# Designing a minibinder against Lentzea phosphoglycerate mutase

The target is phosphoglycerate mutase from Lentzea.

Target sequence: MDVILVRHGHDVRCSPLRPLSATGSMQARAAALWLAEQEPTELWSGTLARAAGTAAVISQVAGLPVRGDARLNEIVNDAAAVLPPPRERAVWQFAEGAEDWSSFCVRVAAFLGDLCAGAEGARRVVVVTHSGVFDAVHEVLCGSSGRVEMDVAHTGVTWWRYRPGSPAGTWLLRVHNSTAHLAGAAG

Starting binder: MREIVDALERALERIEESERSGSRDESGEFFFRYSFKHFVKLASRNPELGREMLRALKRHAKNSPKIKEMAREFEEAVRRERRRRRE

Co-folded model of the target and the binder:
Amino acid sequence: MDVILVRHGHDVRCSPLRPLSATGSMQARAAALWLAEQEPTELWSGTLARAAGTAAVISQVAGLPVRGDARLNEIVNDAAAVLPPPRERAVWQFAEGAEDWSSFCVRVAAFLGDLCAGAEGARRVVVVTHSGVFDAVHEVLCGSSGRVEMDVAHTGVTWWRYRPGSPAGTWLLRVHNSTAHLAGAAG
Amino acid sequence: MREIVDALERALERIEESERSGSRDESGEFFFRYSFKHFVKLASRNPELGREMLRALKRHAKNSPKIKEMAREFEEAVRRERRRRRE
């Protein structure tokens, strides 16, 4: 099973809903054309406007319905939020009562666990999400414990492959932060 | 809190079903093992959540030696983490 993470396109940060910018829409179109060639079988997205908007562009090109899942949303949806360095995240909250890093990682792990239930080799799942989720996936899969930051560009692509096996399955990281689709599209 | 316990319940059910059917579905174990450090931190900060998680583990442990060991590991790790936080 392939799990292809895609960061949302550039967004209008000063807008309350943070929709895709014009640049973000162009990025999403370039990504959609490339992803459609990979013959994806499923398309998932976080429910925040910037992720859903990116996924809608991919859906139109690839002919796949979008499955929305709030577990794929960023840890904080406030433009003023600055996520601290990985080593500081374990005790960090944006505000009192806000989601902490452990709760965030657990909901990302739950999404991956549900996705892997009944995993068979032919599935190629595109997941449109946010930069914090890239870090959480690495922490969940690799046990990085706040020592790794997964630098990813808007519409950057990170391709994981799950290989079931005995005594346990393995995860192959094929590529991180591919933006090859932007070079061809934008010139 | 409820989403975390529900996710744990689903994972435990998948472990039991895999054991009953002989399936090679690893998704339940995957979720528990990769979330373990975070489960311990959350349970150490929130005693009610910790009790609910342990209750779920103990209920499923009745039918699974694997889950029984998971419950022991979790309970011990939470106790250790609570002691560490008090220092």

All structures and effects on binding described here are computed predictions, not measurements.

## The helical face around target Val106 and Cys116

Step 1 makes Arg10Gln and Phe39Val in the starting binder, our initial reference. Arg10 forms a salt bridge with target Asp114 while sitting near the like-charged target Arg71, and Phe39 packs on target Val106. With both substitutions, the predicted affinity stays about where it was, so the reference is unchanged. Gln10 only grazes Asp114, and Val39 still reaches Val106. Losing an attraction and a repulsion together may roughly cancel out.

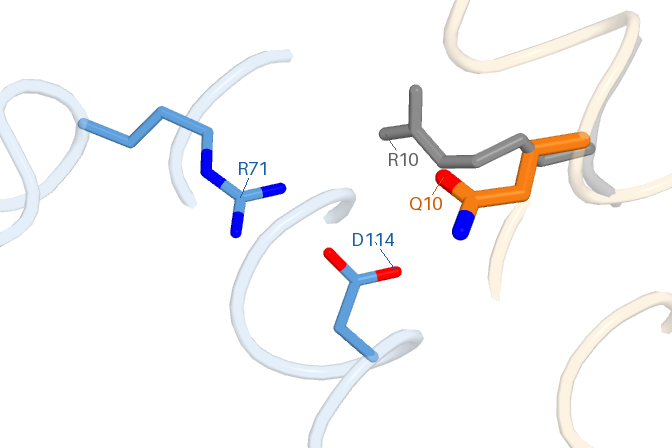
Arg10Gln near target Arg71 and Asp114, with the old side chain gray, the new one orange and target residues blue. The close-ups each come from a single predicted structure, whose polar contacts are dashed; the text counts only contacts that most of the models share.

Step 2 combines Ser27Trp and Tyr34Phe, both in binder helix 2. Ser27 rests against target Cys116 and Ala117, and Tyr34 against target Val140. Versus the reference, this variant is predicted to be a far weaker binder, and it is dropped. Trp27 contacts target Gly113, Cys116, Tyr162 and Trp171, while Phe34 contacts target Ala109, Glu139 and Val140. Binder Arg14, however, loses its salt bridge to Asp114. The bulky indole may wedge the helices apart, though neither substitution is tested alone.

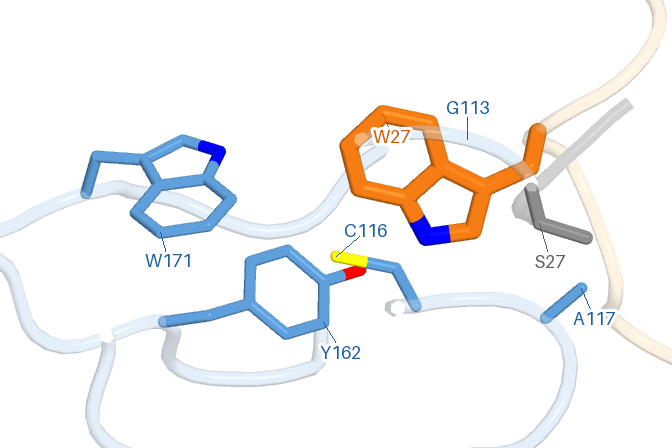
Ser27Trp with target Gly113, Cys116, Ala117, Tyr162 and Trp171.

Step 3 pairs Gly22Ser, at a loop position with no stable target contact, with Ser27Asn, again at the serine facing Cys116 and Ala117. If these are introduced, binding is expected to weaken, so the reference stays. Asn27 touches Cys116 and Tyr162, and the binder shifts, with its Phe31 sliding from target Val106 and Ala109 to target Leu112 and Gly113. Position 27 may be short of room, although replacing a flexible loop glycine could also matter.

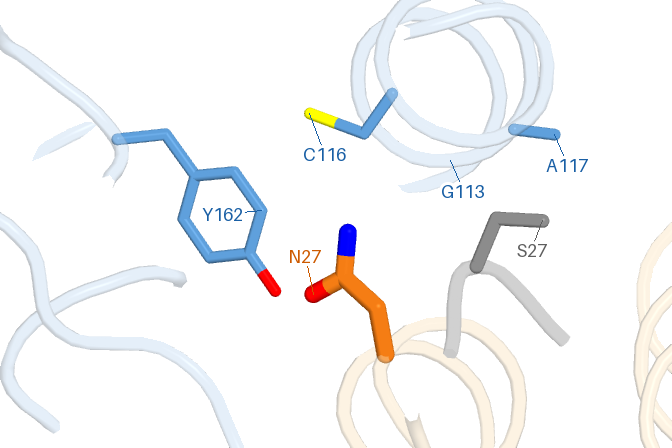
Ser27Asn with target Gly113, Cys116, Ala117 and Tyr162.

## The far end of binder helix 2

Step 4 is Arg45Leu. Arg45 hydrogen-bonds to the backbone of target Ala90 and forms a salt bridge with target Asp100. With leucine in place, the modelled binding is about as good as the reference's, and the substitution is not kept. Leu45 makes no lasting contact, but binder Lys41 takes over the bond to Ala90, and binder Asp25 gains one to the backbone of target Gly118. The arginine's contacts appear to be replaceable.

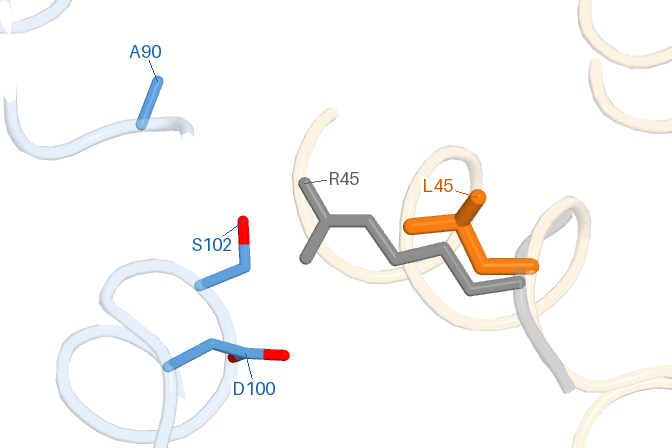
Arg45Leu with target Ala90, Asp100 and Ser102.

## The loop leading into binder helix 2

Step 5 is Asp25Leu, at a residue that only brushes target Cys116, Ala117 and Gly118. This variant's predicted affinity is lower than the reference's, and it is set aside. Leu25 finds little to pack on, skimming target Ala117 and Glu120, and binder Glu26 loses its hydrogen bond to the backbone of target Gly169. Aspartate often stabilizes the start of a helix, so Asp25 may help position its neighbour.

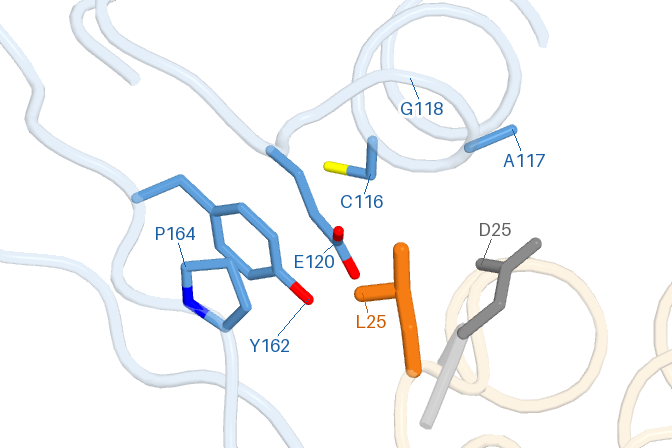
Asp25Leu with target Cys116, Ala117, Gly118, Glu120, Tyr162 and Pro164.

Step 6 brings together Glu26Ser and Phe39Leu. Glu26 hydrogen-bonds to the backbone of target Gly165 and Gly169 and packs on target Ala168, while Phe39 lies on Val106. With this pair, the predicted affinity rises, and the variant becomes the reference. Ser26 keeps the Gly165 bond and the Ala168 contact, trading the Gly169 bond for one to target Tyr162. Leu39 still covers Val106. A short hydroxyl side chain may fit this target loop better than a long, charged one, but the credit belongs to the pair.

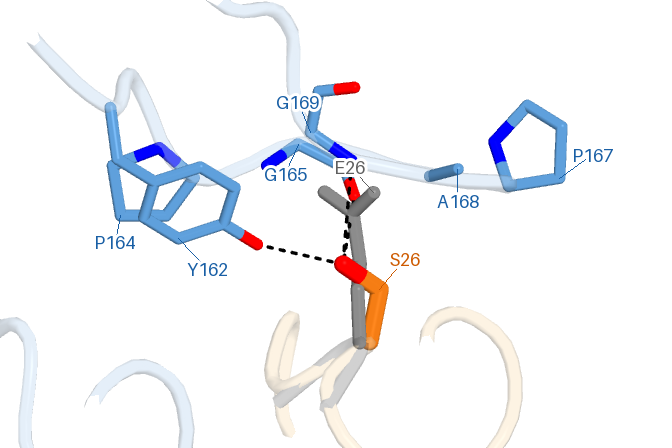
Glu26Ser with target Tyr162, Pro164, Gly165, Pro167, Ala168 and Gly169.

## The middle of helix 2 and its polar edge

Step 7 swaps basic residues with Lys37Arg and Arg45Lys. Lys37 hardly reaches target Ser145, and Arg45 pairs with Asp100. Versus the reference, the variant is probably an equally good binder by prediction, and it is not adopted. Arg37 gains a hydrogen bond to Ser145, while Lys45 only grazes Ala90 and Asp100. The changes may offset each other, or both may be minor, as polar contacts competing with water often are.

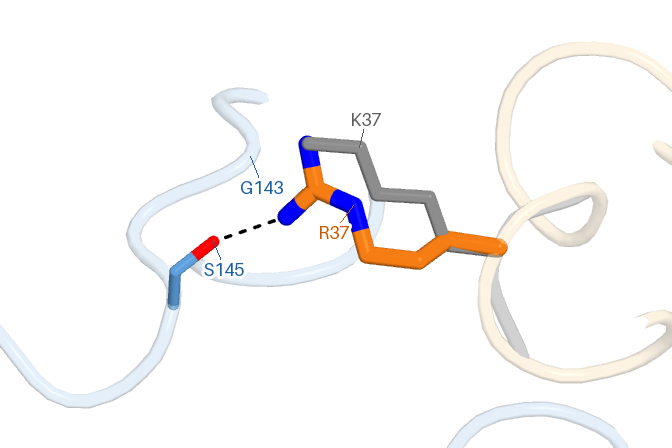
Lys37Arg with target Gly143 and Ser145.

Step 8 is Tyr34Ala, removing a ring that now packs on target Val140 and Leu141. If alanine is introduced, binding is predicted to improve, and this becomes the new reference. Ala34 touches only Val140, but contacts appear elsewhere: binder Ser26 packs on target Gly165, binder Glu29 on target Ala168, and binder Phe30 on target Cys116. The likely explanation is that tyrosine acts as a spacer, and trimming it lets the start of helix 2 settle closer.

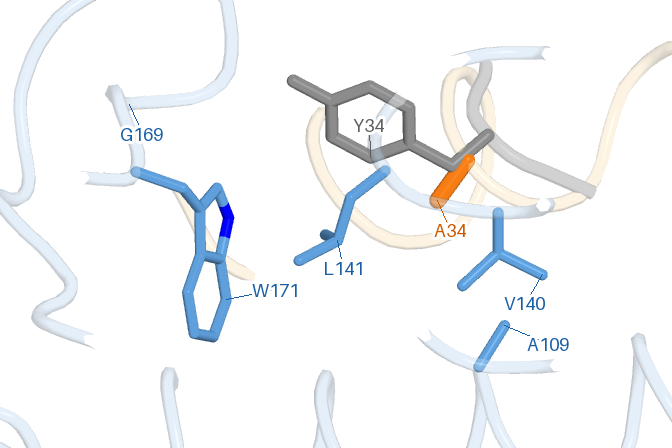
Tyr34Ala with target Ala109, Val140, Leu141, Gly169 and Trp171.

Step 9 tries Arg10Ser with Ala34Glu. Arg10 still sits by Asp114 and Arg71, and Ala34 on Val140. With these in place, the target is predicted to be engaged less well, so the reference holds. Ser10 has no stable contact, Glu34 lies against Val140, and binder Ser26 loses its hydrogen bonds to Tyr162 and Gly165. Since step 1 tolerates losing Arg10, suspicion falls on the glutamate, which puts bulk and charge against a hydrophobic patch. The pairing leaves that unproven.

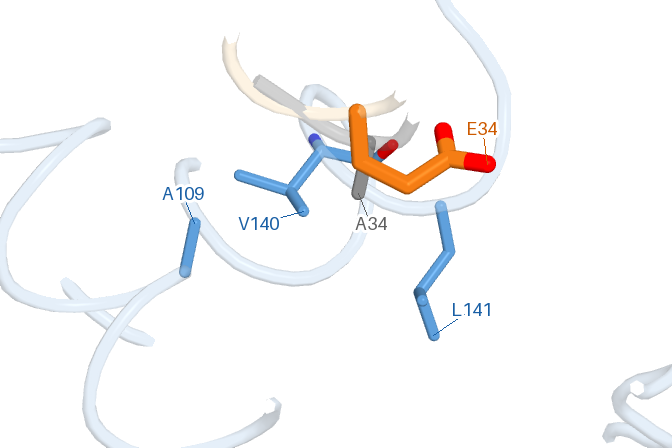
Ala34Glu with target Ala109, Val140 and Leu141.

Step 10 is Lys37Ile. In the current reference, Lys37 hydrogen-bonds to target Ser145. The variant's computed affinity seems much the same, and lysine stays. Ile37 makes no persistent target contact, which suggests that the bond to Ser145 contributes little.

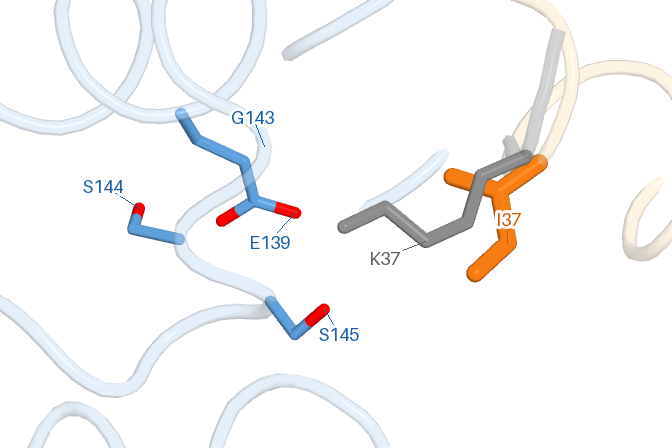
Lys37Ile with target Glu139, Gly143, Ser144 and Ser145.

Step 11 moves back up the helix with Ser27Ala and Glu29Val. Ser27 packs on Cys116 and Ala117, and Glu29 on target Pro167 and Ala168. With both, the predicted affinity holds about level, and neither is carried forward. Ala27 keeps the serine's contacts, Val29 largely withdraws from the target loop, and binder Ser26 stops packing on Gly165. Taken with steps 2 and 3, this suggests that small size matters more than a hydroxyl at position 27.

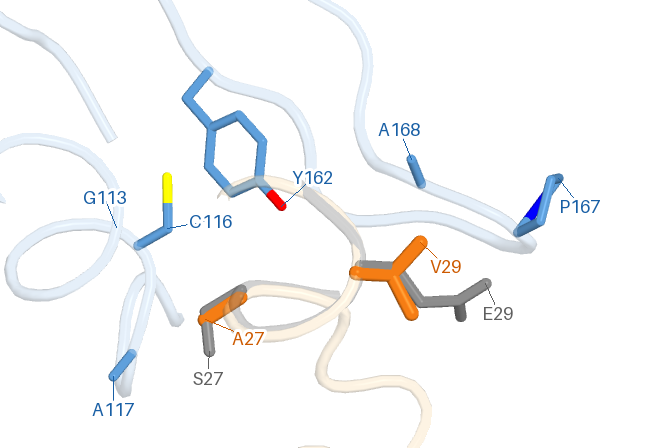
Ser27Ala and Glu29Val with target Gly113, Cys116, Ala117, Tyr162, Pro167 and Ala168.

Step 12 is Lys37Leu, again replacing the partner of Ser145. Versus the reference, the variant is modelled as a comparable binder, so nothing changes. Leu37 only brushes Ser145, while binder Arg24 gains a backbone-to-backbone hydrogen bond with Gly165 and binder Arg45 bonds to the backbone of Ala90. Position 37 looks like a permissive edge site.

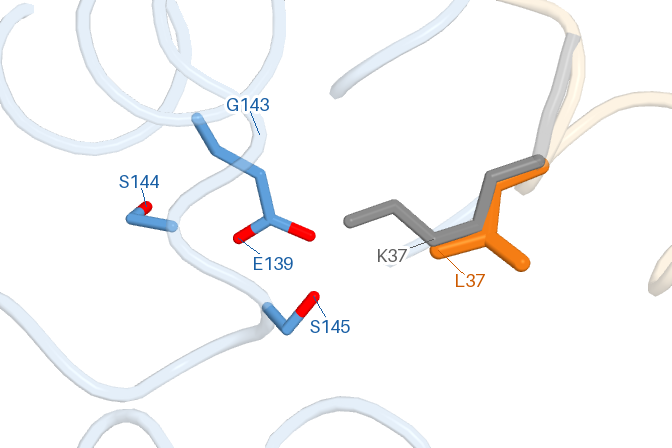
Lys37Leu with target Glu139, Gly143, Ser144 and Ser145.

## The phenylalanines of helix 2

Step 13 combines Arg14Leu and Phe31Gly. Arg14, in binder helix 1, forms a salt bridge with Asp114 and packs on it and Ala117. Phe31 covers target Val106, Ala109 and Ala110. If both are replaced, binding is expected to stay about the same, and the reference is retained. Leu14 keeps only Ala117, and Gly31 barely meets Ala109 and Gly113. Binder Ser26 also loses its bond to Tyr162, while binder Ile4 gains contact with target Ser103, and binder Asp25 with target Pro164 and Gly165. These gains may compensate, but the contacts do not fully explain such tolerance.

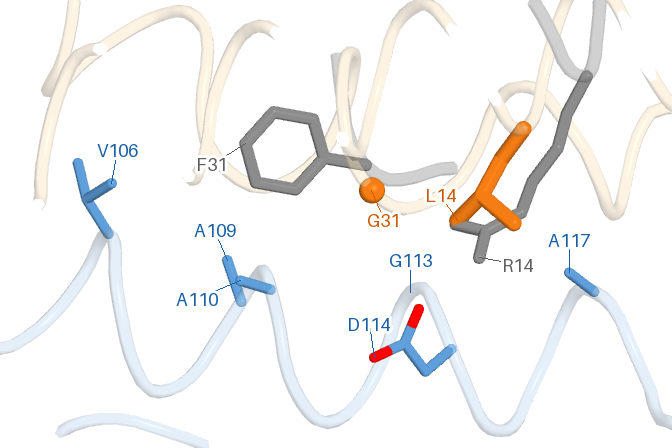
Arg14Leu and Phe31Gly with target Val106, Ala109, Ala110, Gly113, Asp114 and Ala117.

Step 14 makes Phe30Leu and Phe31Leu. Phe30 sits among target Leu112, Gly113, Cys116, Leu141, Ala168 and Trp171, next to Phe31 on its patch. With the leucines in place, predicted binding is far worse than the reference's, and the variant is discarded. Leu30 retains only Cys116, Leu31 keeps Ala109 and Ala110, and binder Glu29 comes off Pro167 and Ala168. Because even glycine is tolerated at position 31 in step 13, Phe30Leu is the likelier cause. Leucine probably cannot fill the hydrophobic pocket as the ring does.

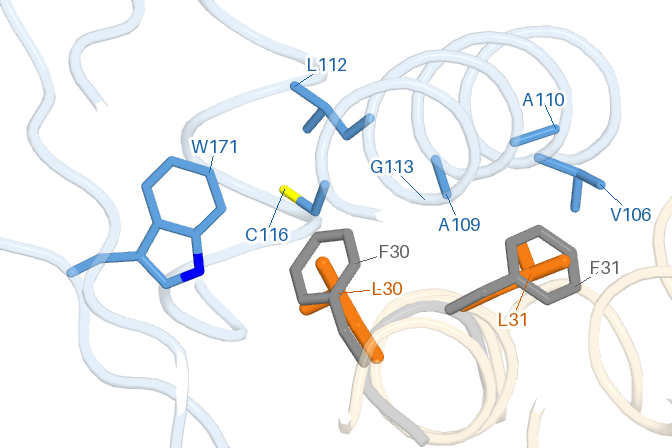
Phe30Leu and Phe31Leu with target Val106, Ala109, Ala110, Leu112, Gly113, Cys116 and Trp171.

## The Val106 patch and beyond

Step 15 introduces Leu39Trp and Arg45Tyr. Leu39 packs on Val106, and Arg45 now only skims target Ala90 and Ser102. The variant's affinity is predicted to be lower than the reference's, so it is not kept. Trp39 still touches Val106 and Tyr45 reaches target Phe94, but binder Arg14 no longer packs on Asp114. Either ring might nudge the binder out of position. As position 45 has accepted leucine and lysine, the tryptophan is a plausible but unconfirmed cause.

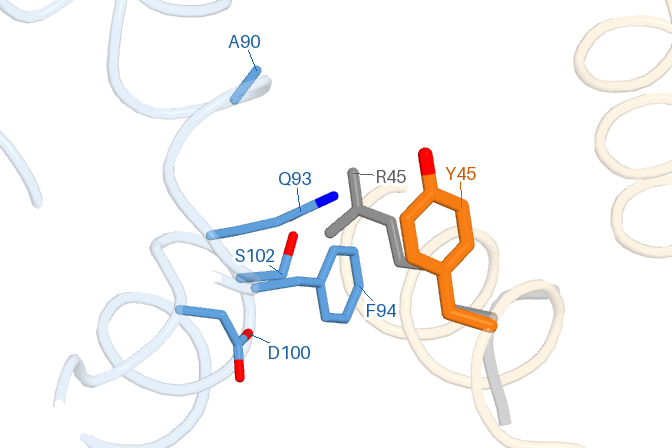
Arg45Tyr with target Ala90, Gln93, Phe94, Asp100 and Ser102.

Step 16 is Ile67Val, in binder helix 4, where the isoleucine has no stable target contact. With valine, the predicted affinity is essentially unchanged, and the reference stands. Val67 is likewise out of contact, so a neutral result from this conservative change is unsurprising.

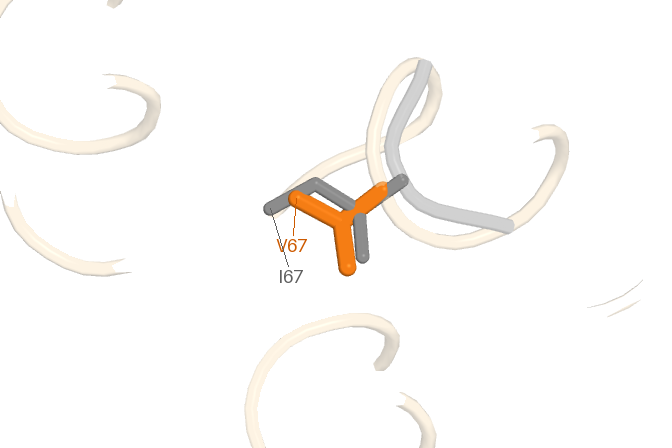
Ile67Val, with no target residue close enough to be drawn.

## What the target wants from a binder

The best design is the reference from step 8, carrying Glu26Ser, Tyr34Ala and Phe39Leu. It is predicted to bind far better than the starting binder, with a confidently modelled interface.

Final binder: MREIVDALERALERIEESERSGSRDSSGEFFFRASFKHLVKLASRNPELGREMLRALKRHAKNSPKIKEMAREFEEAVRRERRRRRE

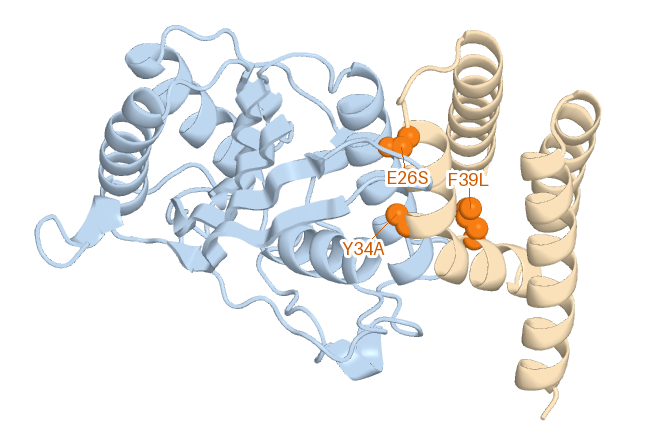
The final complex, with the target pale blue, the binder pale orange and side chains that differ from the start as orange spheres.

The predictions favor a binder helix that lies close against the target, with Phe30 as its apparent anchor in the pocket lined by target Leu112, Leu141 and Trp171. Its neighbours do best small: serine or alanine at binder position 27, facing Cys116 and Ala117, and alanine at 34, facing Val140. Tyr34Ala is the only gain traced to a single substitution.

In the binder loop, the predictions favor keeping Asp25, with Ser26 bonding to target Tyr162 and Gly165. That serine arrives together with Leu39, a medium-sized hydrophobic residue over Val106. Binder His38 hydrogen-bonds to target Ser102 and Glu139, and binder Ile4 and Leu42 add packing, but these three are never varied, so their importance is untested.

Binder positions 37 and 45 look permissive. Phe31 and either arginine pairing with Asp114 can also be lost at little predicted cost in some combinations. The predictions argue against leucine at 25 and, with the caveat that these come from paired substitutions, against shrinking Phe30, enlarging position 27, or placing glutamate at 34 or tryptophan at 39. Here, a close fit seems to count for more than added bulk.